Antibody variants against a phage tail assembly protein

A lone glutamate marks the helical side of this site on a phage tail assembly protein from Alphaproteobacteria. The starting antibody Fv rests against it and also lies along a strand near the target's N-terminus.

Target: MSDKTTVSLRKPIIGGDGVPITAIELREPTGKEVFLLGEPQTWVRSGGGMALIDNDQAIMAYAERCIVKPDPVLAMAQMGVLDALAVREAIKGFFIDTSTSVAATAPSG

Starting Fv: VH: QVQLVQSGAEVKKPGASVKVSCKASGYTFLDYIMHWVRQAPGQGLEWMGRIRPRFNIIKYAPRLQDRVTMTRDTSTSTVYMELSSLRSEDTAVYYCARSDSSGEHGKDGPDYWGQGTTVTVSS VL: DVVMTQSPLSLPVTLGQPASISCKSSQSLLGSDGNNYLNWFQQRPGQSPRRLIYKASTRASGVPDRFSGSGSGTDFTLKISRVEAEDVGVYYCMQSIQYPWTFGQGTRLEIK

In silico complex, binder last:
Amino acid sequence: MSDKTTVSLRKPIIGGDGVPITAIELREPTGKEVFLLGEPQTWVRSGGGMALIDNDQAIMAYAERCIVKPDPVLAMAQMGVLDALAVREAIKGFFIDTSTSVAATAPSG
Amino acid sequence: QVQLVQSGAEVKKPGASVKVSCKASGYTFLDYIMHWVRQAPGQGLEWMGRIRPRFNIIKYAPRLQDRVTMTRDTSTSTVYMELSSLRSEDTAVYYCARSDSSGEHGKDGPDYWGQGTTVTVSS
Amino acid sequence: DVVMTQSPLSLPVTLGQPASISCKSSQSLLGSDGNNYLNWFQQRPGQSPRRLIYKASTRASGVPDRFSGSGSGTDFTLKISRVEAEDVGVYYCMQSIQYPWTFGQGTRLEIK
């Protein structure tokens, strides 16, 4: 069984059969997808230091690929704003919770 | 003082569901992960899953994912675990346990545990 | 799943003597950050588990210094330098390198 993450929705999505859907399931990104899309957050130079900036295009691309239930098109079209923020955090979490990425520090530059 | 206070013991019949609560106090509820771990009588510990309360992001143990649901109520700082289609082998003490979600501590095991909730499933 | 194997499963010890518990994992617990994500818990009779050690060798707050952890990769050890009566209970290792988190089967420490 593949490793899955669930986001419980504050606002239900209405499925094609009219039944409310109260959760979104996401799978982990594959290694190939990481090579294709890059990381969902990147370090950039800012002022006298480094800042961690969200890569919105990568995050969206991961959502479109990694949402496995319900259909990603349906989920993306109907998600409320707080649920969308939760999905973004779930995607970033794949790179932190199980990743070798440095979450708290920037390289000195 | 960090405290995790769980709901009282439950007796259930096979096929029923049980919902156990865990009320957190003494820390910033939204900044920590809550885990559920169970222990059958005379047996070891089994991790059931965890929830990040801020965003309702949940990961379930694969063995249980079809029967377990974890939720939370941010207004009461409470996490819930519901186990459905109960079997006699689900008889256990159920614990909530928190872990740090931040930085260098994000992969450390739980630092505080609830008192446990005994669930007995018998015909 | 990462399989965690403890030995011994039962450990009778004389008060004041040392005790040693082995935990082996089916996969390396060494993260790319150089930390080994192995935890030790103590469960006294009738009580909830209590974290003793995290990151293989770091003592949790409030844990006496007679408890120490060591090991790397797949082989880990919990040592109690001088067993006291309050140390009676079951000791569990747990890996936190990946989900699902998995525990060893436990080692019951008792005074003989």

All structures here are generated by a model, and their effects on binding are predicted, not measured. Antibody residues are marked HC (heavy chain) or LC (light chain) and numbered sequentially along each chain. Each step mutates the template, meaning the best design so far, and is compared with it.

What happens when HC G103Y puts an aromatic ring into CDR-H3? The mutation is predicted to be neutral, so the template stays. The glycine has no consistent partner, whereas the tyrosine lies against target A106 in a shifted pose. An added contact need not improve an interface.

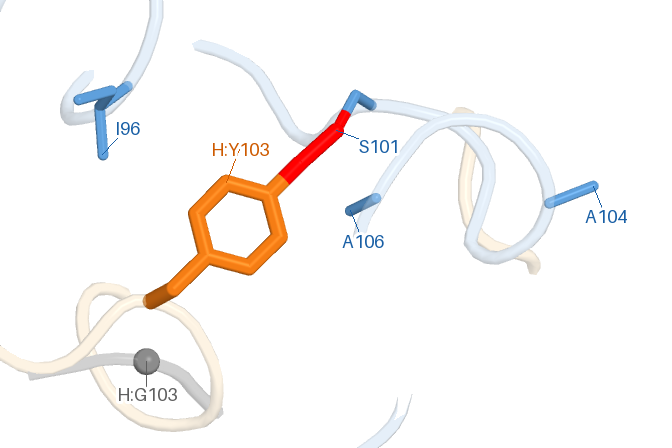
HC G103Y, with the old residue in gray, the new side chain in orange and target I96, S101, A104 and A106 in blue. Each close-up shows one of several predicted models, with close polar atoms joined by dashes; the description keeps to bonds found in a majority of the models.

How does the pair HC F55Y/LC S32D fare? It is computed to be unfavorable and is dropped. In the template, HC F55 of CDR-H2 rests on target A86 and E89, while LC S32 of CDR-L1 has no stable contact. The variant cannot be placed reliably, so any cost of the added hydroxyl or negative charge is conjecture.

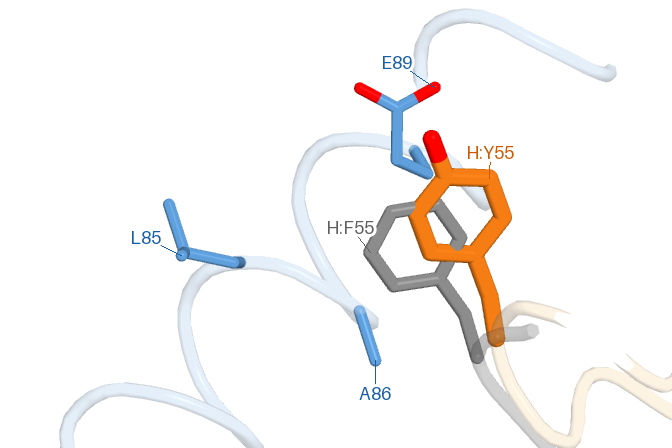
HC F55Y with target L85, A86 and E89.

What follows from HC N56D, which trades an amide for an acid? The prediction is deleterious, and asparagine stays. HC N56 sits against target S8, and their backbones share a hydrogen bond. Aspartate could in principle keep that bond, so its charge may be the difficulty, though there is no dependable pose to confirm this.

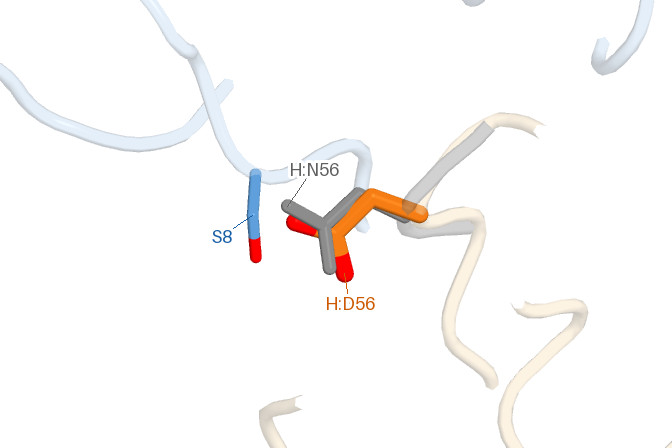
HC N56D beside target S8.

And if HC F55A replaces the phenyl ring with a hydrogen? This step is computed to be strongly unfavorable and is rejected. The variant has no convincing placement, but a methyl side chain probably cannot cover target A86 and E89 as phenylalanine does. Even a glutamate offers nonpolar carbons for a ring to lean on.

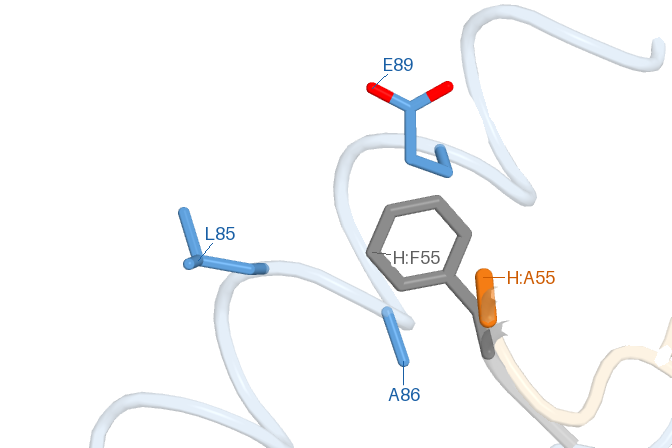
HC F55A laid onto the template's pose, with target L85, A86 and E89.

What does a polar side chain do in HC I58Q? It is predicted to be beneficial, and this variant becomes the template. The isoleucine makes a backbone-to-backbone hydrogen bond with target T6. Glutamine keeps it and, as the pose shifts, adds a hydrogen bond to target S8. An amide plausibly suits this hydroxyl-rich strand better than a hydrocarbon does.

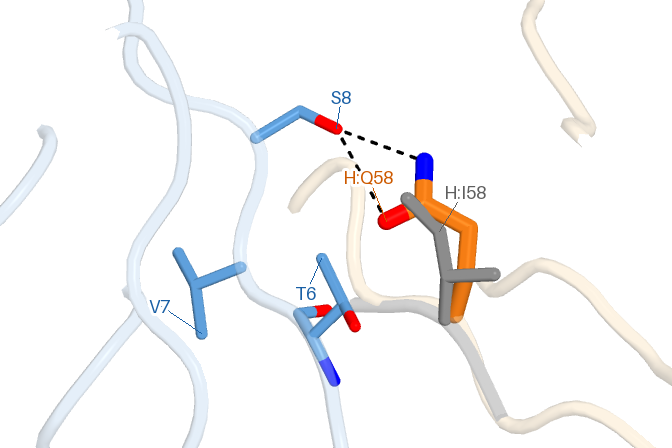
HC I58Q alongside target T6, V7 and S8.

How does CDR-L1 respond to LC S32L/D33N? The pair is computed to be favorable, and both mutations are carried forward. In the template, LC S32 now hydrogen-bonds to the backbone of target D97, and leucine trades that for a light touch on target T98. LC D33 has no regular partner, while asparagine grazes target D97, S99 and T100. These faint contacts do not readily explain the gain or show which mutation supplies it.

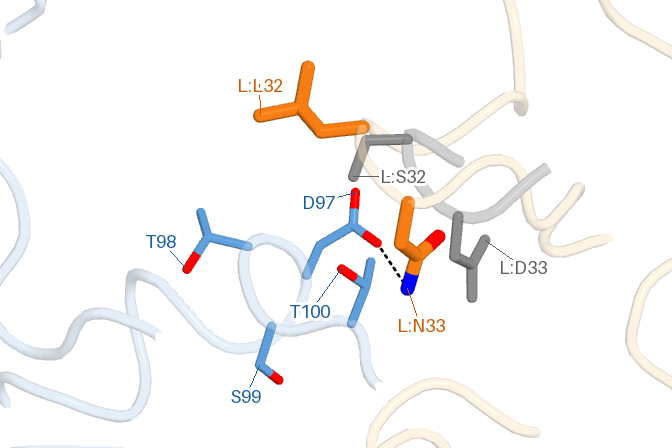
LC S32L/D33N with target D97, T98, S99 and T100.

What comes of combining HC I57L/LC L32K? The result is predicted to be strongly deleterious, leaving the template unchanged. HC I57 nestles against target V7, E89 and A90, whereas leucine, in a shifted pose, exchanges V7 for T5. LC K32 replaces the slight contact with target T98 by a salt bridge to target E39 and packing against T100. Altered branching at HC 57 may outweigh that new charge pair, but either mutation could be responsible.

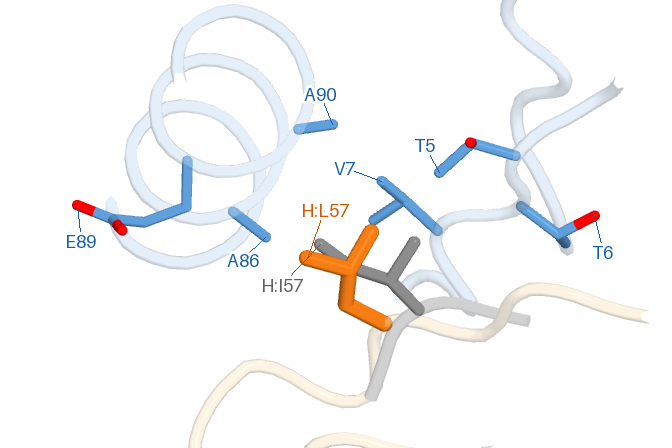
HC I57L among target T5, V7, E89 and A90.

Does LC S61R in CDR-L2 make a difference? It is predicted to be neutral and is not kept. Neither serine nor arginine holds a contact with the target, which probably leaves the extra charge little to act on.

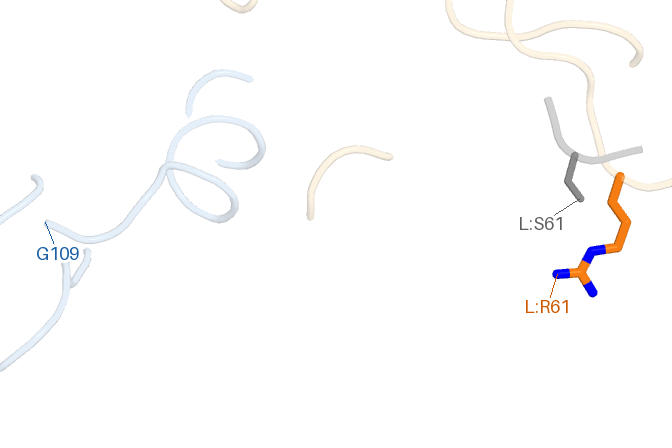
LC S61R with target G109.

What about LC G31Y, back in CDR-L1? The mutation is computed to be unfavorable, so glycine remains. The glycine makes no lasting contact, while tyrosine reaches target S99 and the pose moves. That contact does not explain the loss, though the loop may need glycine's small size or backbone freedom.

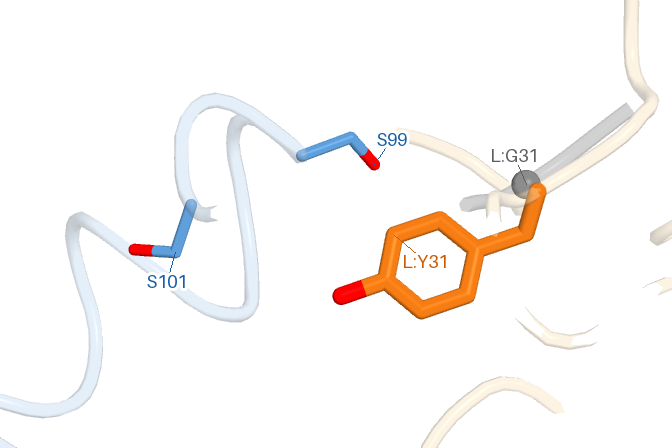
LC G31Y near target S99 and S101, with the old binder laid onto the new pose.

How does HC I57L/LC Y99K compare with the template? It is computed to be much less favorable and is set aside. HC L57 meets target T5 and A90, losing isoleucine's contacts with V7 and E89. In CDR-L3, LC Y99 only brushes target D3, whereas lysine forms a salt bridge with target D97. Again a new charge pair accompanies a large predicted loss, perhaps because leucine fits poorly between strand and helix.

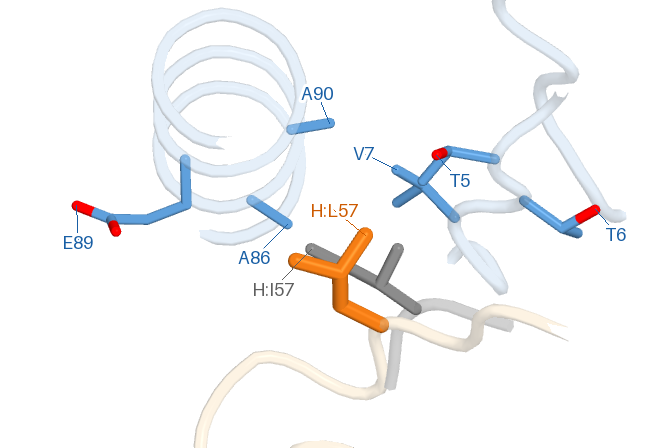
HC I57L with target T5, T6, V7, A86, E89 and A90.

What is the effect of a long, charged side chain in HC G106R? This CDR-H3 mutation is predicted to be beneficial and joins the template. Where glycine has no persistent contact, arginine lies against target I96. No salt bridge appears, so the gain may come from arginine's hydrocarbon stem covering a nonpolar residue.

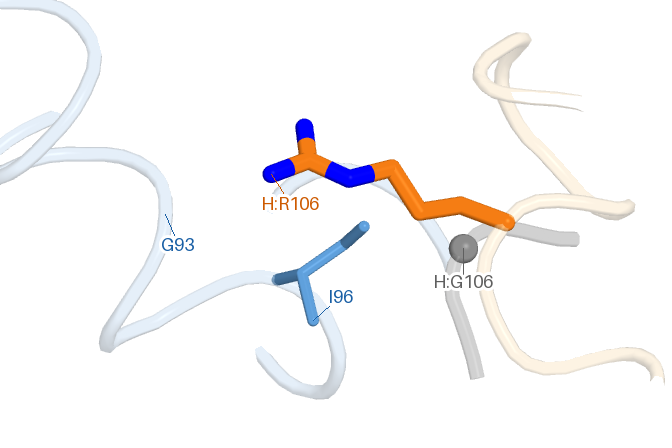
HC G106R beside target G93 and I96.

Where does HC R52T/I57L lead? The pair is predicted to be highly deleterious and is discarded. Threonine loses the glancing contact of HC R52 with target E89. HC I57, here against target E89 and A90, gives way to a leucine against V7 and A90. The pose shifts, and HC K59 comes away from target T5. All three variants containing HC I57L fare far worse, which suggests that isoleucine's shape matters, although none tests that mutation alone.

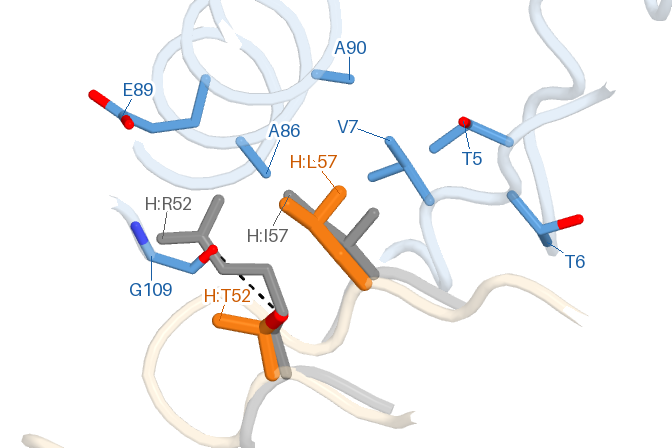
HC R52T/I57L with target T5, V7, E89 and A90.

What if LC N33D restores the starting aspartate? The computed outcome is about the same, and the template keeps asparagine. LC N33 now skims target D97, S101, V102 and T105, while aspartate skims only T105. In the shifted pose, HC K59 leaves target T5 and LC L32 loses a backbone hydrogen bond to target D97. Meanwhile LC Y99 settles against that same aspartate, and HC K107 switches from packing against it to hydrogen-bonding with its backbone. These exchanges may cancel out, and the result hints that LC S32L contributes more to the earlier paired gain.

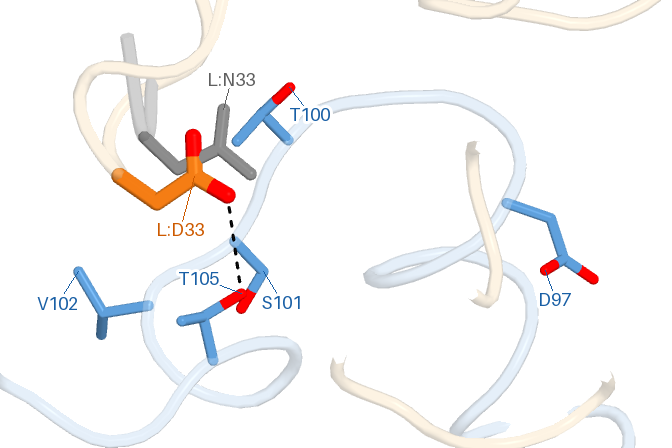
LC N33D with target D97, T100, S101, V102 and T105.

How does the interface take HC Q58P/E104D? This step is computed to be strongly unfavorable and is not retained. HC Q58 hydrogen-bonds to target T6 and S8, while HC E104 has no settled partner. Proline lacks both a backbone NH and a side-chain amide, so disrupted strand pairing is a reasonable inference. The variant yields no trustworthy pose, however, and the two mutations are not separated.

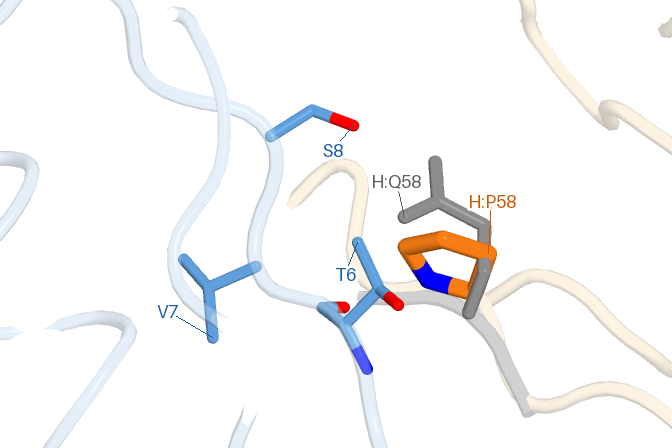
HC Q58P laid onto the template's pose, with target T6, V7 and S8.

What results from HC K59L/LC Y37Q? The prediction is strongly deleterious, so the template stands. HC K59 forms a salt bridge with target D3 and rests on T5, whereas leucine merely grazes target D3, K4 and T5. LC Q37 loses tyrosine's faint contact with target D97, and the shifted pose also lacks the LC L32 backbone bond to that residue. The missing salt bridge is a plausible cause, but both mutations may contribute.

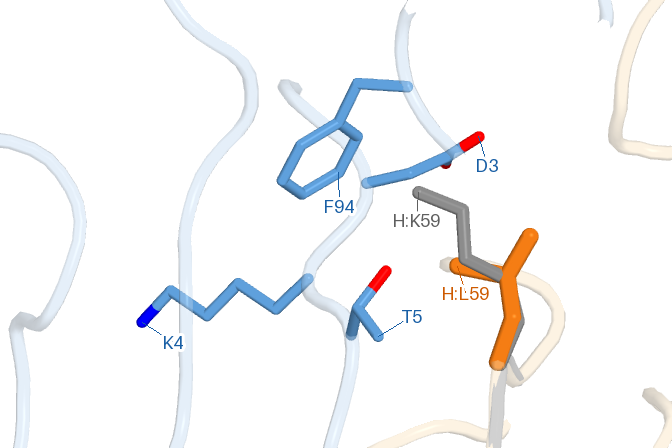
HC K59L with target D3, K4, T5 and F94.

The best design overall carries HC I58Q/G106R and LC S32L/D33N. Its binding is computed to be far more favorable than that of the starting Fv, with moderate confidence in the modelled interface.

Final Fv: VH: QVQLVQSGAEVKKPGASVKVSCKASGYTFLDYIMHWVRQAPGQGLEWMGRIRPRFNIQKYAPRLQDRVTMTRDTSTSTVYMELSSLRSEDTAVYYCARSDSSGEHRKDGPDYWGQGTTVTVSS VL: DVVMTQSPLSLPVTLGQPASISCKSSQSLLGLNGNNYLNWFQQRPGQSPRRLIYKASTRASGVPDRFSGSGSGTDFTLKISRVEAEDVGVYYCMQSIQYPWTFGQGTRLEIK

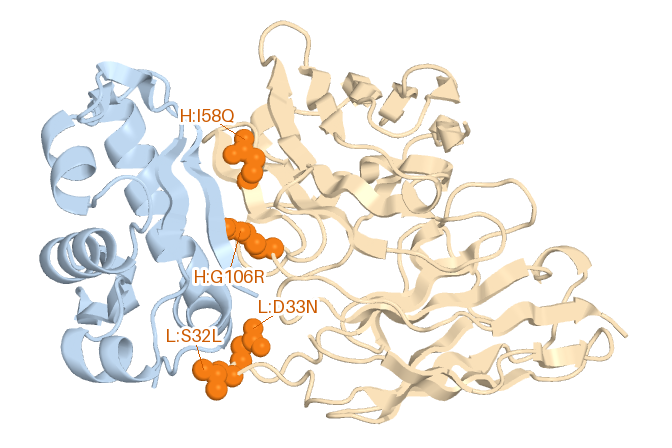
The final complex, with the target in pale blue, the binder in pale orange and side chains that differ from the start as orange spheres.

Against this target, the predictions favor a CDR-H2 that spans strand and helix. On the helix, they favor phenylalanine at HC 55 over target A86 and E89, and probably isoleucine at HC 57 against target E89 and A90. Along the strand, they favor neutral amides at HC 56 and HC 58, whose backbones pair with target S8 and T6, and probably lysine at HC 59 facing target D3. Further support appears to come from the long side chain of HC R106 on target I96, HC K107 on target D97, and LC L32 by target D97 and T98.

The predictions argue against alanine at HC 55, aspartate at HC 56 and tyrosine at LC 31. Paired mutations also cast doubt on proline at HC 58 and leucine at HC 57 or HC 59. A new light-chain salt bridge should not be expected to make up for a disturbed CDR-H2.